# Substitutions in a minibinder against Saprospiraceae dihydrofolate reductase

Target, dihydrofolate reductase from Saprospiraceae: MTISCIVAMNDGGCIGLNNALPWHLPADLMFFKKHTMGHHLLMGRKCFDSIGRALPGRTNIIVTRNPEFAISDCLIVGSIGEGILRARERGEQELFIIGGGQIYNQSKALWNKLYLTLVGNHGPCDTYFPELSLDRWTLDSREDREPDGKNPLPHSFRIYSKKTAHPG

Starting minibinder, 70 residues: MSPETYERARKLFAAALEAGDEDRVAELAREYGGGLSPQQAYMKVELFKDAIPPEELAAHLVEMADRPPQ

The two are predicted to dock like this:
Amino acid sequence: MTISCIVAMNDGGCIGLNNALPWHLPADLMFFKKHTMGHHLLMGRKCFDSIGRALPGRTNIIVTRNPEFAISDCLIVGSIGEGILRARERGEQELFIIGGGQIYNQSKALWNKLYLTLVGNHGPCDTYFPELSLDRWTLDSREDREPDGKNPLPHSFRIYSKKTAHPG
Amino acid sequence: MSPETYERARKLFAAALEAGDEDRVAELAREYGGGLSPQQAYMKVELFKDAIPPEELAAHLVEMADRPPQ
């Protein structure tokens, strides 16, 4: 099973402000839907609260230590490892880790694939993507986009695969 | 919010969603406030507009606006 991280960040590594994306970029949300549709999503409780309900067409796994937390159309797990196991048992081929910042930081050693949107913007921020060296990653695709009528910011869609542990 | 205000807000959000007018949805989010910001409204519209009916999404948006600010 592939464990994929999917994230959008600005030039400063910002991924959030006040439980929302600090930009308006519909193209990034379309990229997110395109790649995640039909898959299992793993997220923290704060990330789920920001979205507000289960994302349709995907199996939503919420990581929380609160034993009383329950959502009828979501899988609730006590750890990232439990969430991964649940997805694997259900026959998932590609699990998407969608955040937030704590979940990204705790899971980054497990990622096999990275879907990265770089947003050409700066501004106030309260949540950041963890430090990640791409030295052990191969850039598989890159698509740079200029601003347009619906997308006011320059952005780049990039997909990376983690290099094998064996020397090349 | 009152049942009357809730029902009016729900109708306004639904009409904007039916028209595909996301800027109007964000304007309504700013007007009603609470736990719904313009940025959250844009995000929720894009995530849900093709998956749930406009009236259901409108109810969700008003529900968020009826909550305290984060």

The target site combines hydrophobic residues, including L29, F32, I51, L55 and P56, with basic ones such as K33 and R53. The binder approaches it mainly through helix 3, the following loop and helix 4. All structures and outcomes here are computed, and none has experimental confirmation.

Each mutant is made from and compared with the template, the best design so far. A substitution carries forward only when its mutant becomes the template.

## F48L

Binder F48, in helix 3, lies against target I51, R53, L55 and P56. Given F48L, the binder is predicted to bind less well. The mutant cannot be placed reliably, but leucine may be too small to cover this patch.

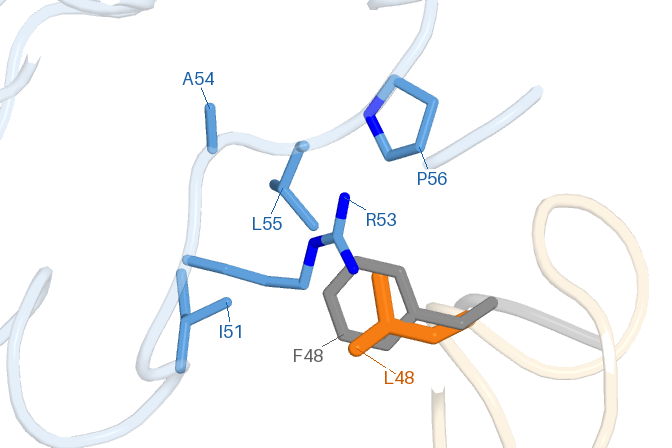
F48L, with the old side chain in gray, the new one in orange, and target I51, R53, L55 and P56 in blue. Throughout, dashed lines are the polar contacts of just the one model drawn; the text counts only contacts that most of the models share.

## Q39F

Binder Q39, in helix 3, only grazes target A20 and L21. The Q39F mutant is modelled to bind less tightly than the template. Its position on the target is uncertain, and the glutamine's faint contacts do not explain the loss.

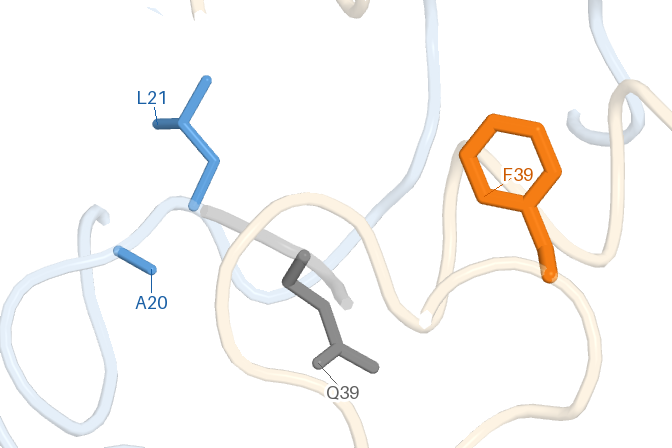
Q39F, laid onto the template's pose, beside target A20 and L21.

## E46M

Binder E46, in helix 3, rests on target P26 and L29 and holds K33 through a salt bridge and a backbone hydrogen bond. With E46M installed, the design is expected to be an inferior binder. No dependable complex emerges. Methionine may cost this template a useful charge pair while keeping a long side chain to accommodate.

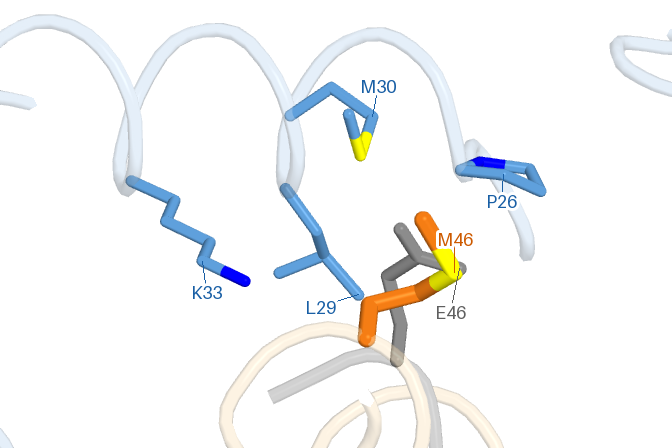
E46M near target P26, L29, M30 and K33.

## A51D

Binder A51, in the loop after helix 3, touches target P56. A51D greatly improves predicted binding, and the mutant becomes the template. The aspartate retains the P56 contact and forms a salt bridge with target K33, which suggests that a short acidic side chain suits this basic edge of the site.

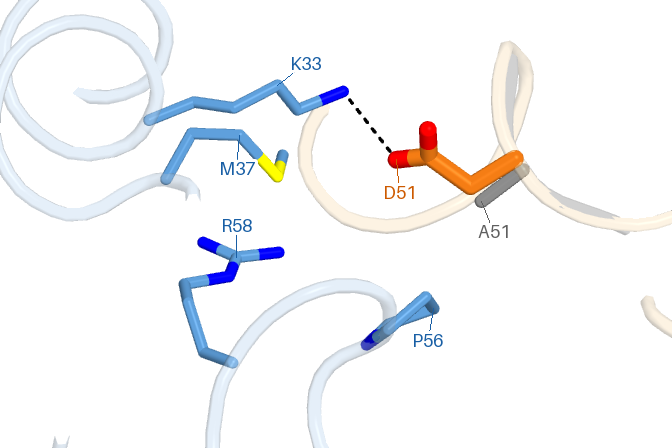
A51D among target K33, M37, P56 and R58.

## I52E

Binder I52, in the same loop, leans on target R53. The I52E mutant shows reduced binding in the prediction. The glutamate forms a salt bridge with R53, but binder E56 loses its own. Binder H60 gains a hydrogen bond to R53, and binder D50 pairs with target K33. The new acid may simply displace an existing partner of R53 at the cost of a hydrophobic side chain.

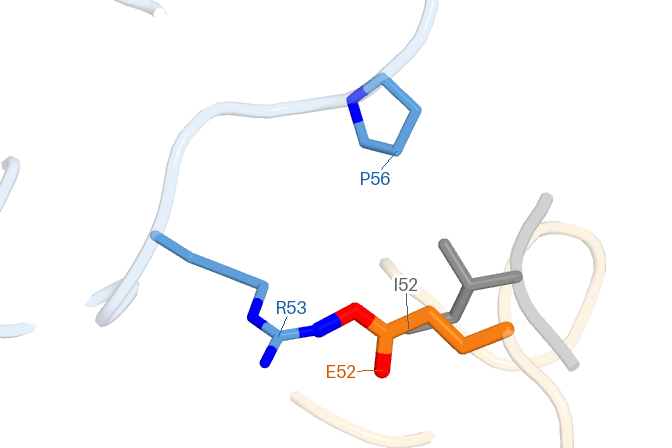
I52E beside target R53 and P56.

## L47D

Binder L47, in helix 3, nestles against target F32 and L55. Introducing L47D sharply lowers predicted affinity. The binding mode is unresolved, probably because a carboxylate is costly to bury among nonpolar residues.

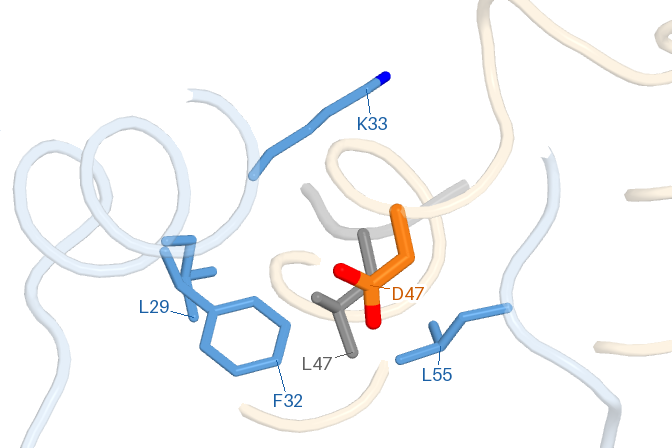
L47D with target L29, F32, K33 and L55.

## Q40V

Binder Q40, in helix 3, skims target N18, N19 and A20. With Q40V, the binder is expected to bind worse. Valine brushes only A20, and packing is lost between binder M43 and target L29, binder F48 and target I51, and binder Q70 and target N19. A β-branched residue, less suited to a helix, may alter how the binder sits.

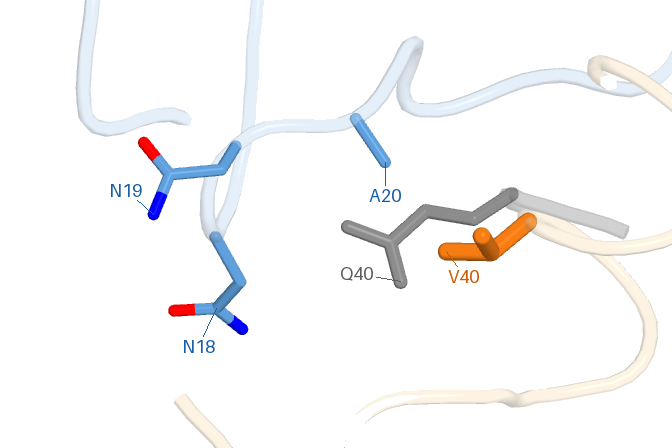
Q40V near target N18, N19 and A20.

## F48Q

Binder F48 still covers target I51, R53, L55 and P56. The F48Q mutant is predicted to bind far less tightly than the template. It has no reliable placement, and a flexible polar amide is presumably a poor replacement for the ring on this largely nonpolar surface.

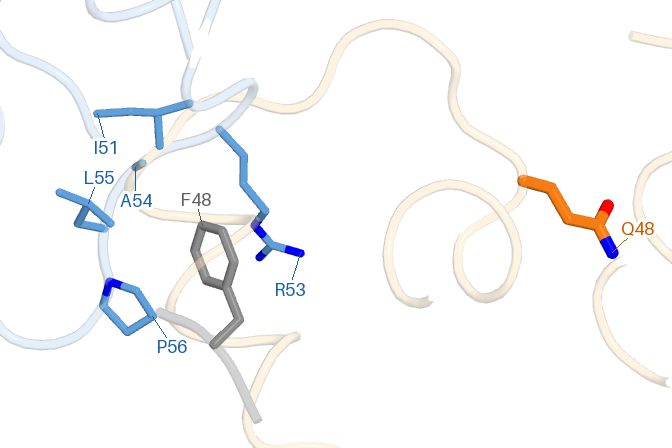
F48Q, laid onto the template's pose, with target I51, R53, L55 and P56.

## F48W

F48W enlarges the binder ring that meets target I51, R53, L55 and P56. With it installed, the design is computed to be a far inferior binder. The complex is again uncertain. Together with the leucine and glutamine mutants, this suggests that the patch selects for size and shape as well as hydrophobicity.

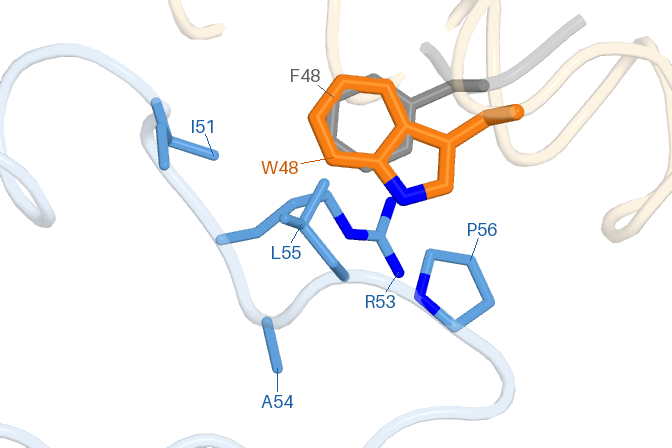
F48W beside target I51, R53, L55 and P56.

## Q70R

Binder Q70, at the C terminus, touches target N19 and forms a hydrogen bond with it. Q70R leaves predicted binding about the same, and the template stands. Arginine makes only glancing contact with N19, and binder M43 leaves target L29. The terminal hydrogen bond appears to contribute little.

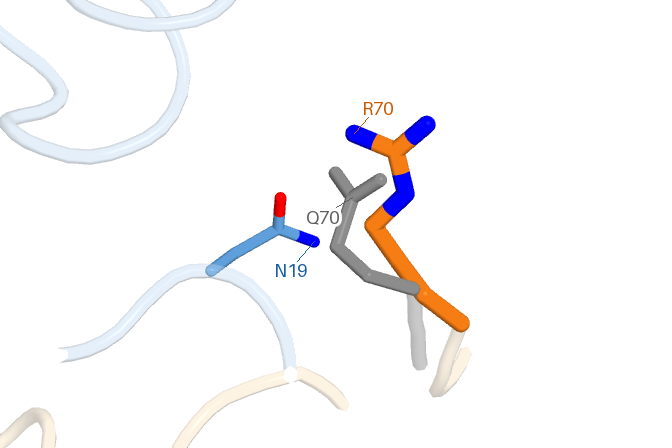
Q70R near target N19.

## M43L

Binder M43, in helix 3, contacts target L29. The M43L mutant shows weaker modelled binding. Leucine still reaches L29, while binder Q70 loses its packing against target N19. These contacts offer no clear explanation.

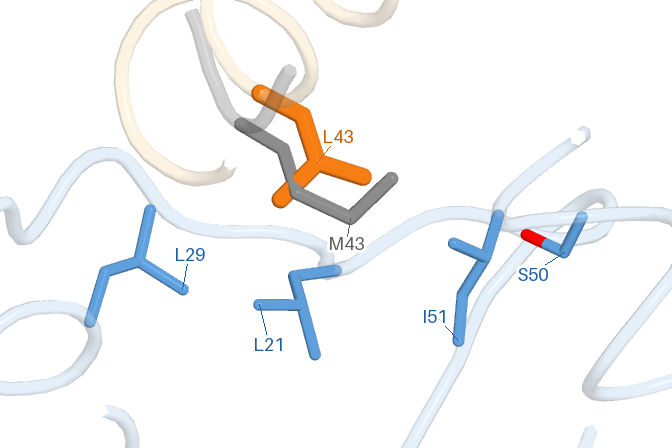
M43L among target L21, L29, S50 and I51.

## H60M

Binder H60, in helix 4, sits against target G52 and R53. Introducing H60M lowers computed affinity. Methionine keeps only the R53 contact, and binder Q70 no longer packs against target N19, although binder D50 gains a salt bridge with target K33. The flat imidazole may fit better over the glycine backbone.

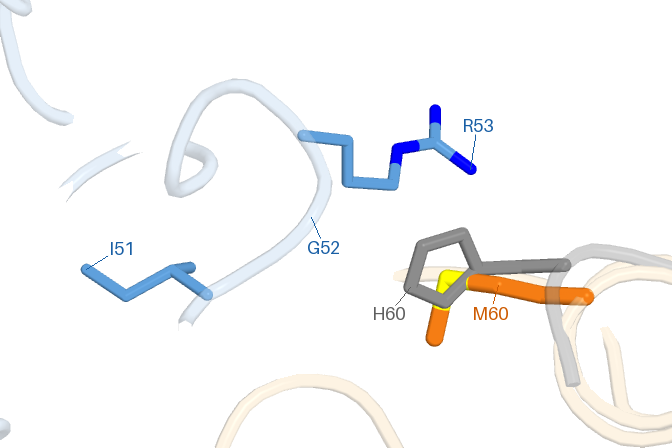
H60M beside target I51, G52 and R53.

## E46G

In the A51D template, binder E46 keeps its packing with target P26 and L29 and its backbone hydrogen bond to K33, but lacks the earlier salt bridge. Given E46G, the binder is predicted to bind better, and this mutant becomes the template.

Glycine scarcely meets target L29 and K33, but binder L47 now reaches target L29 and I51, and binder M43 moves from target L29 to L21. Removing the side chain may let the helix settle in a way that methionine would not. Binder D51 may also make this acid dispensable, although E46M and E46G are made on different templates and cannot be compared directly.

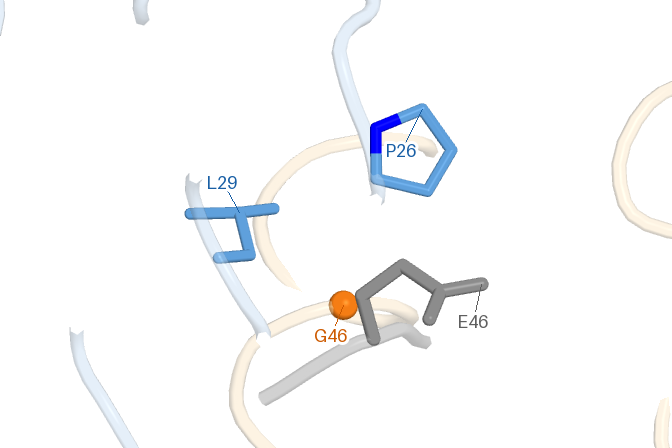
E46G near target P26 and L29.

## Q39F on the A51D/E46G template

Binder Q39 now lightly touches target A20, L21, P22 and W23. The Q39F mutant is expected to bind much less tightly than the template. The ring lies against target W23 and H24, while target K33 loses its backbone hydrogen bond with binder K49 and its packing with binder D51. Bulk at this end of helix 3 may unseat the loop at the other, which would also fit the earlier Q39F result.

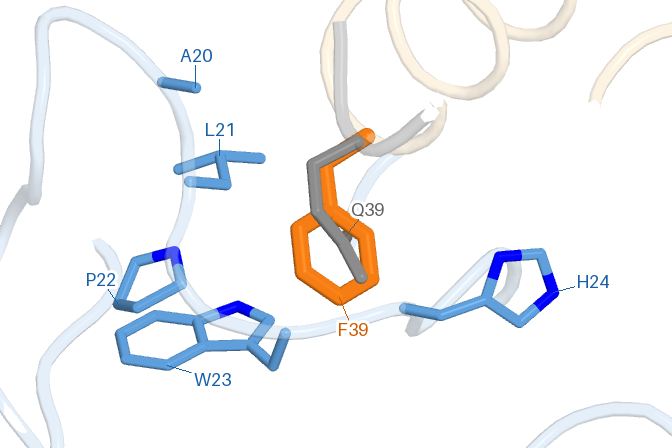
Q39F with target A20, L21, P22, W23 and H24.

## L47G

Binder L47 now contacts target L29, F32, I51 and L55. With L47G installed, the design is predicted to be a much poorer binder. No trustworthy arrangement is found. Glycine probably leaves this hydrophobic hollow empty and may also weaken the helix.

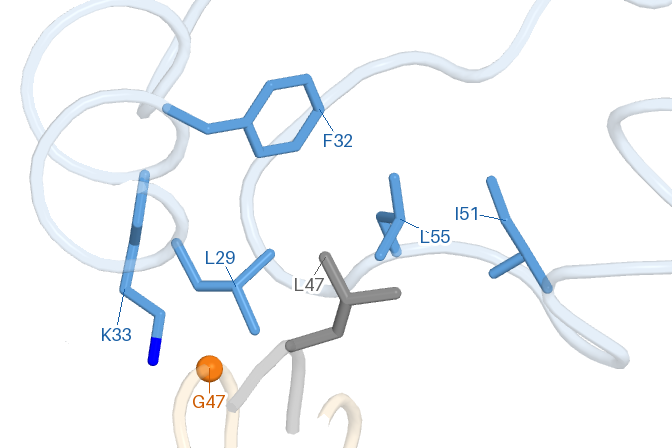
L47G, laid onto the template's pose, among target L29, F32, I51 and L55.

## K44L

Binder K44, in helix 3, forms hydrogen bonds with the backbone of target S50 and I51. K44L strongly improves modelled binding, and the mutant becomes the template. Leucine packs against I51, while new hydrogen bonds join binder Q40 to the target S50 backbone and binder E22 to target H24. A nonpolar side chain plausibly avoids the cost of partly burying a charge, with Q40 taking over some of the lysine's polar role.

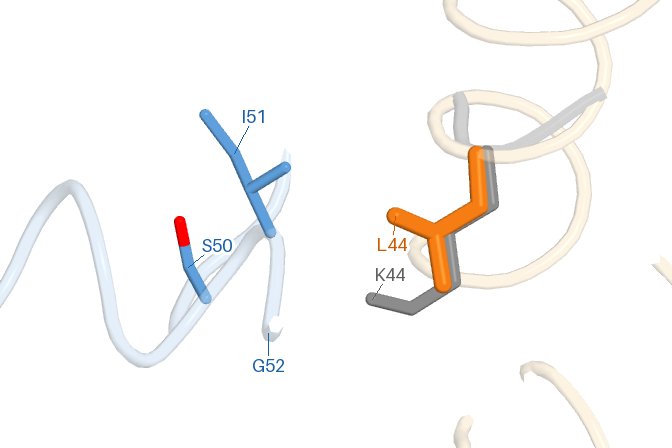
K44L beside target S50, I51 and G52.

## D51G

Binder D51 now lies against target K33 and P56 and forms salt bridges with K33 and R58. Introducing D51G greatly lowers predicted affinity, so the aspartate stays. The mutant's placement is uncertain. Lost charge pairing is a likely cause, perhaps compounded by a more flexible loop.

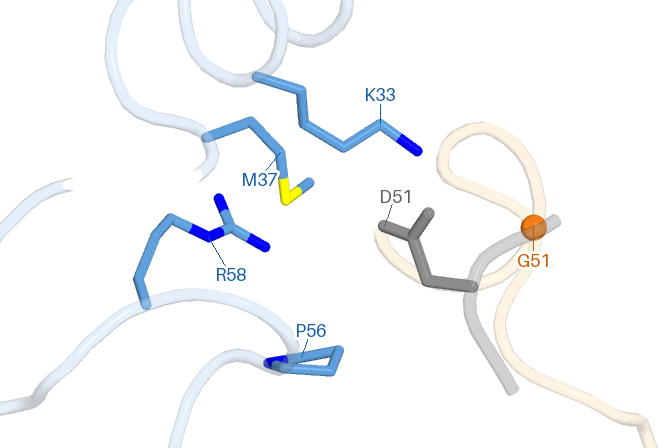
D51G, laid onto the template's pose, with target K33, M37, P56 and R58.

## The K44L/E46G/A51D design

The best design overall carries K44L, E46G and A51D. It is predicted to bind far better than the starting minibinder, and its interface is modelled with confidence.

Final sequence: MSPETYERARKLFAAALEAGDEDRVAELAREYGGGLSPQQAYMLVGLFKDDIPPEELAAHLVEMADRPPQ

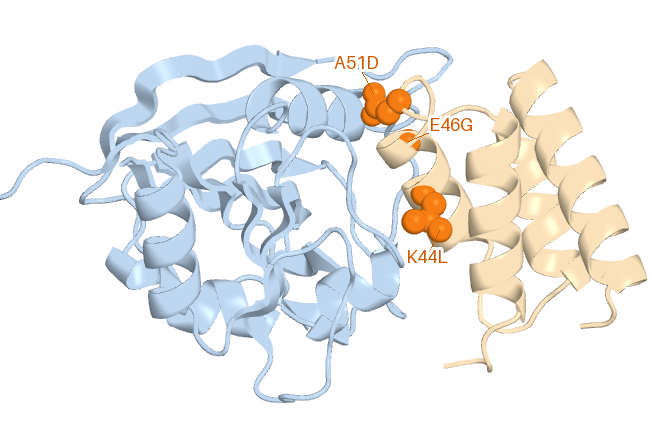
The final complex, with the target in pale blue, the binder in pale orange, and K44L, E46G and A51D marked as orange spheres.

## What this target wants from a binder

The predictions favor a hydrophobic face on binder helix 3. L44 meets target I51, L47 sits among target L29, F32, I51 and L55, and F48 covers target I51, R53, L55 and P56. Methionine is preferred to leucine at binder position 43, and glycine to glutamate at 46 when D51 is present.

Around this core, they favor an aspartate at binder position 51, facing target K33 and R58. They also favor keeping binder I52 and H60 beside target R53, which pairs with binder E56.

Binder changes predicted to be harmful include an acid or glycine at 47; leucine, glutamine or tryptophan at 48; phenylalanine at 39; valine at 40; and glycine at 51. As I52E and Q39F suggest, a new contact should be weighed against the contacts it displaces.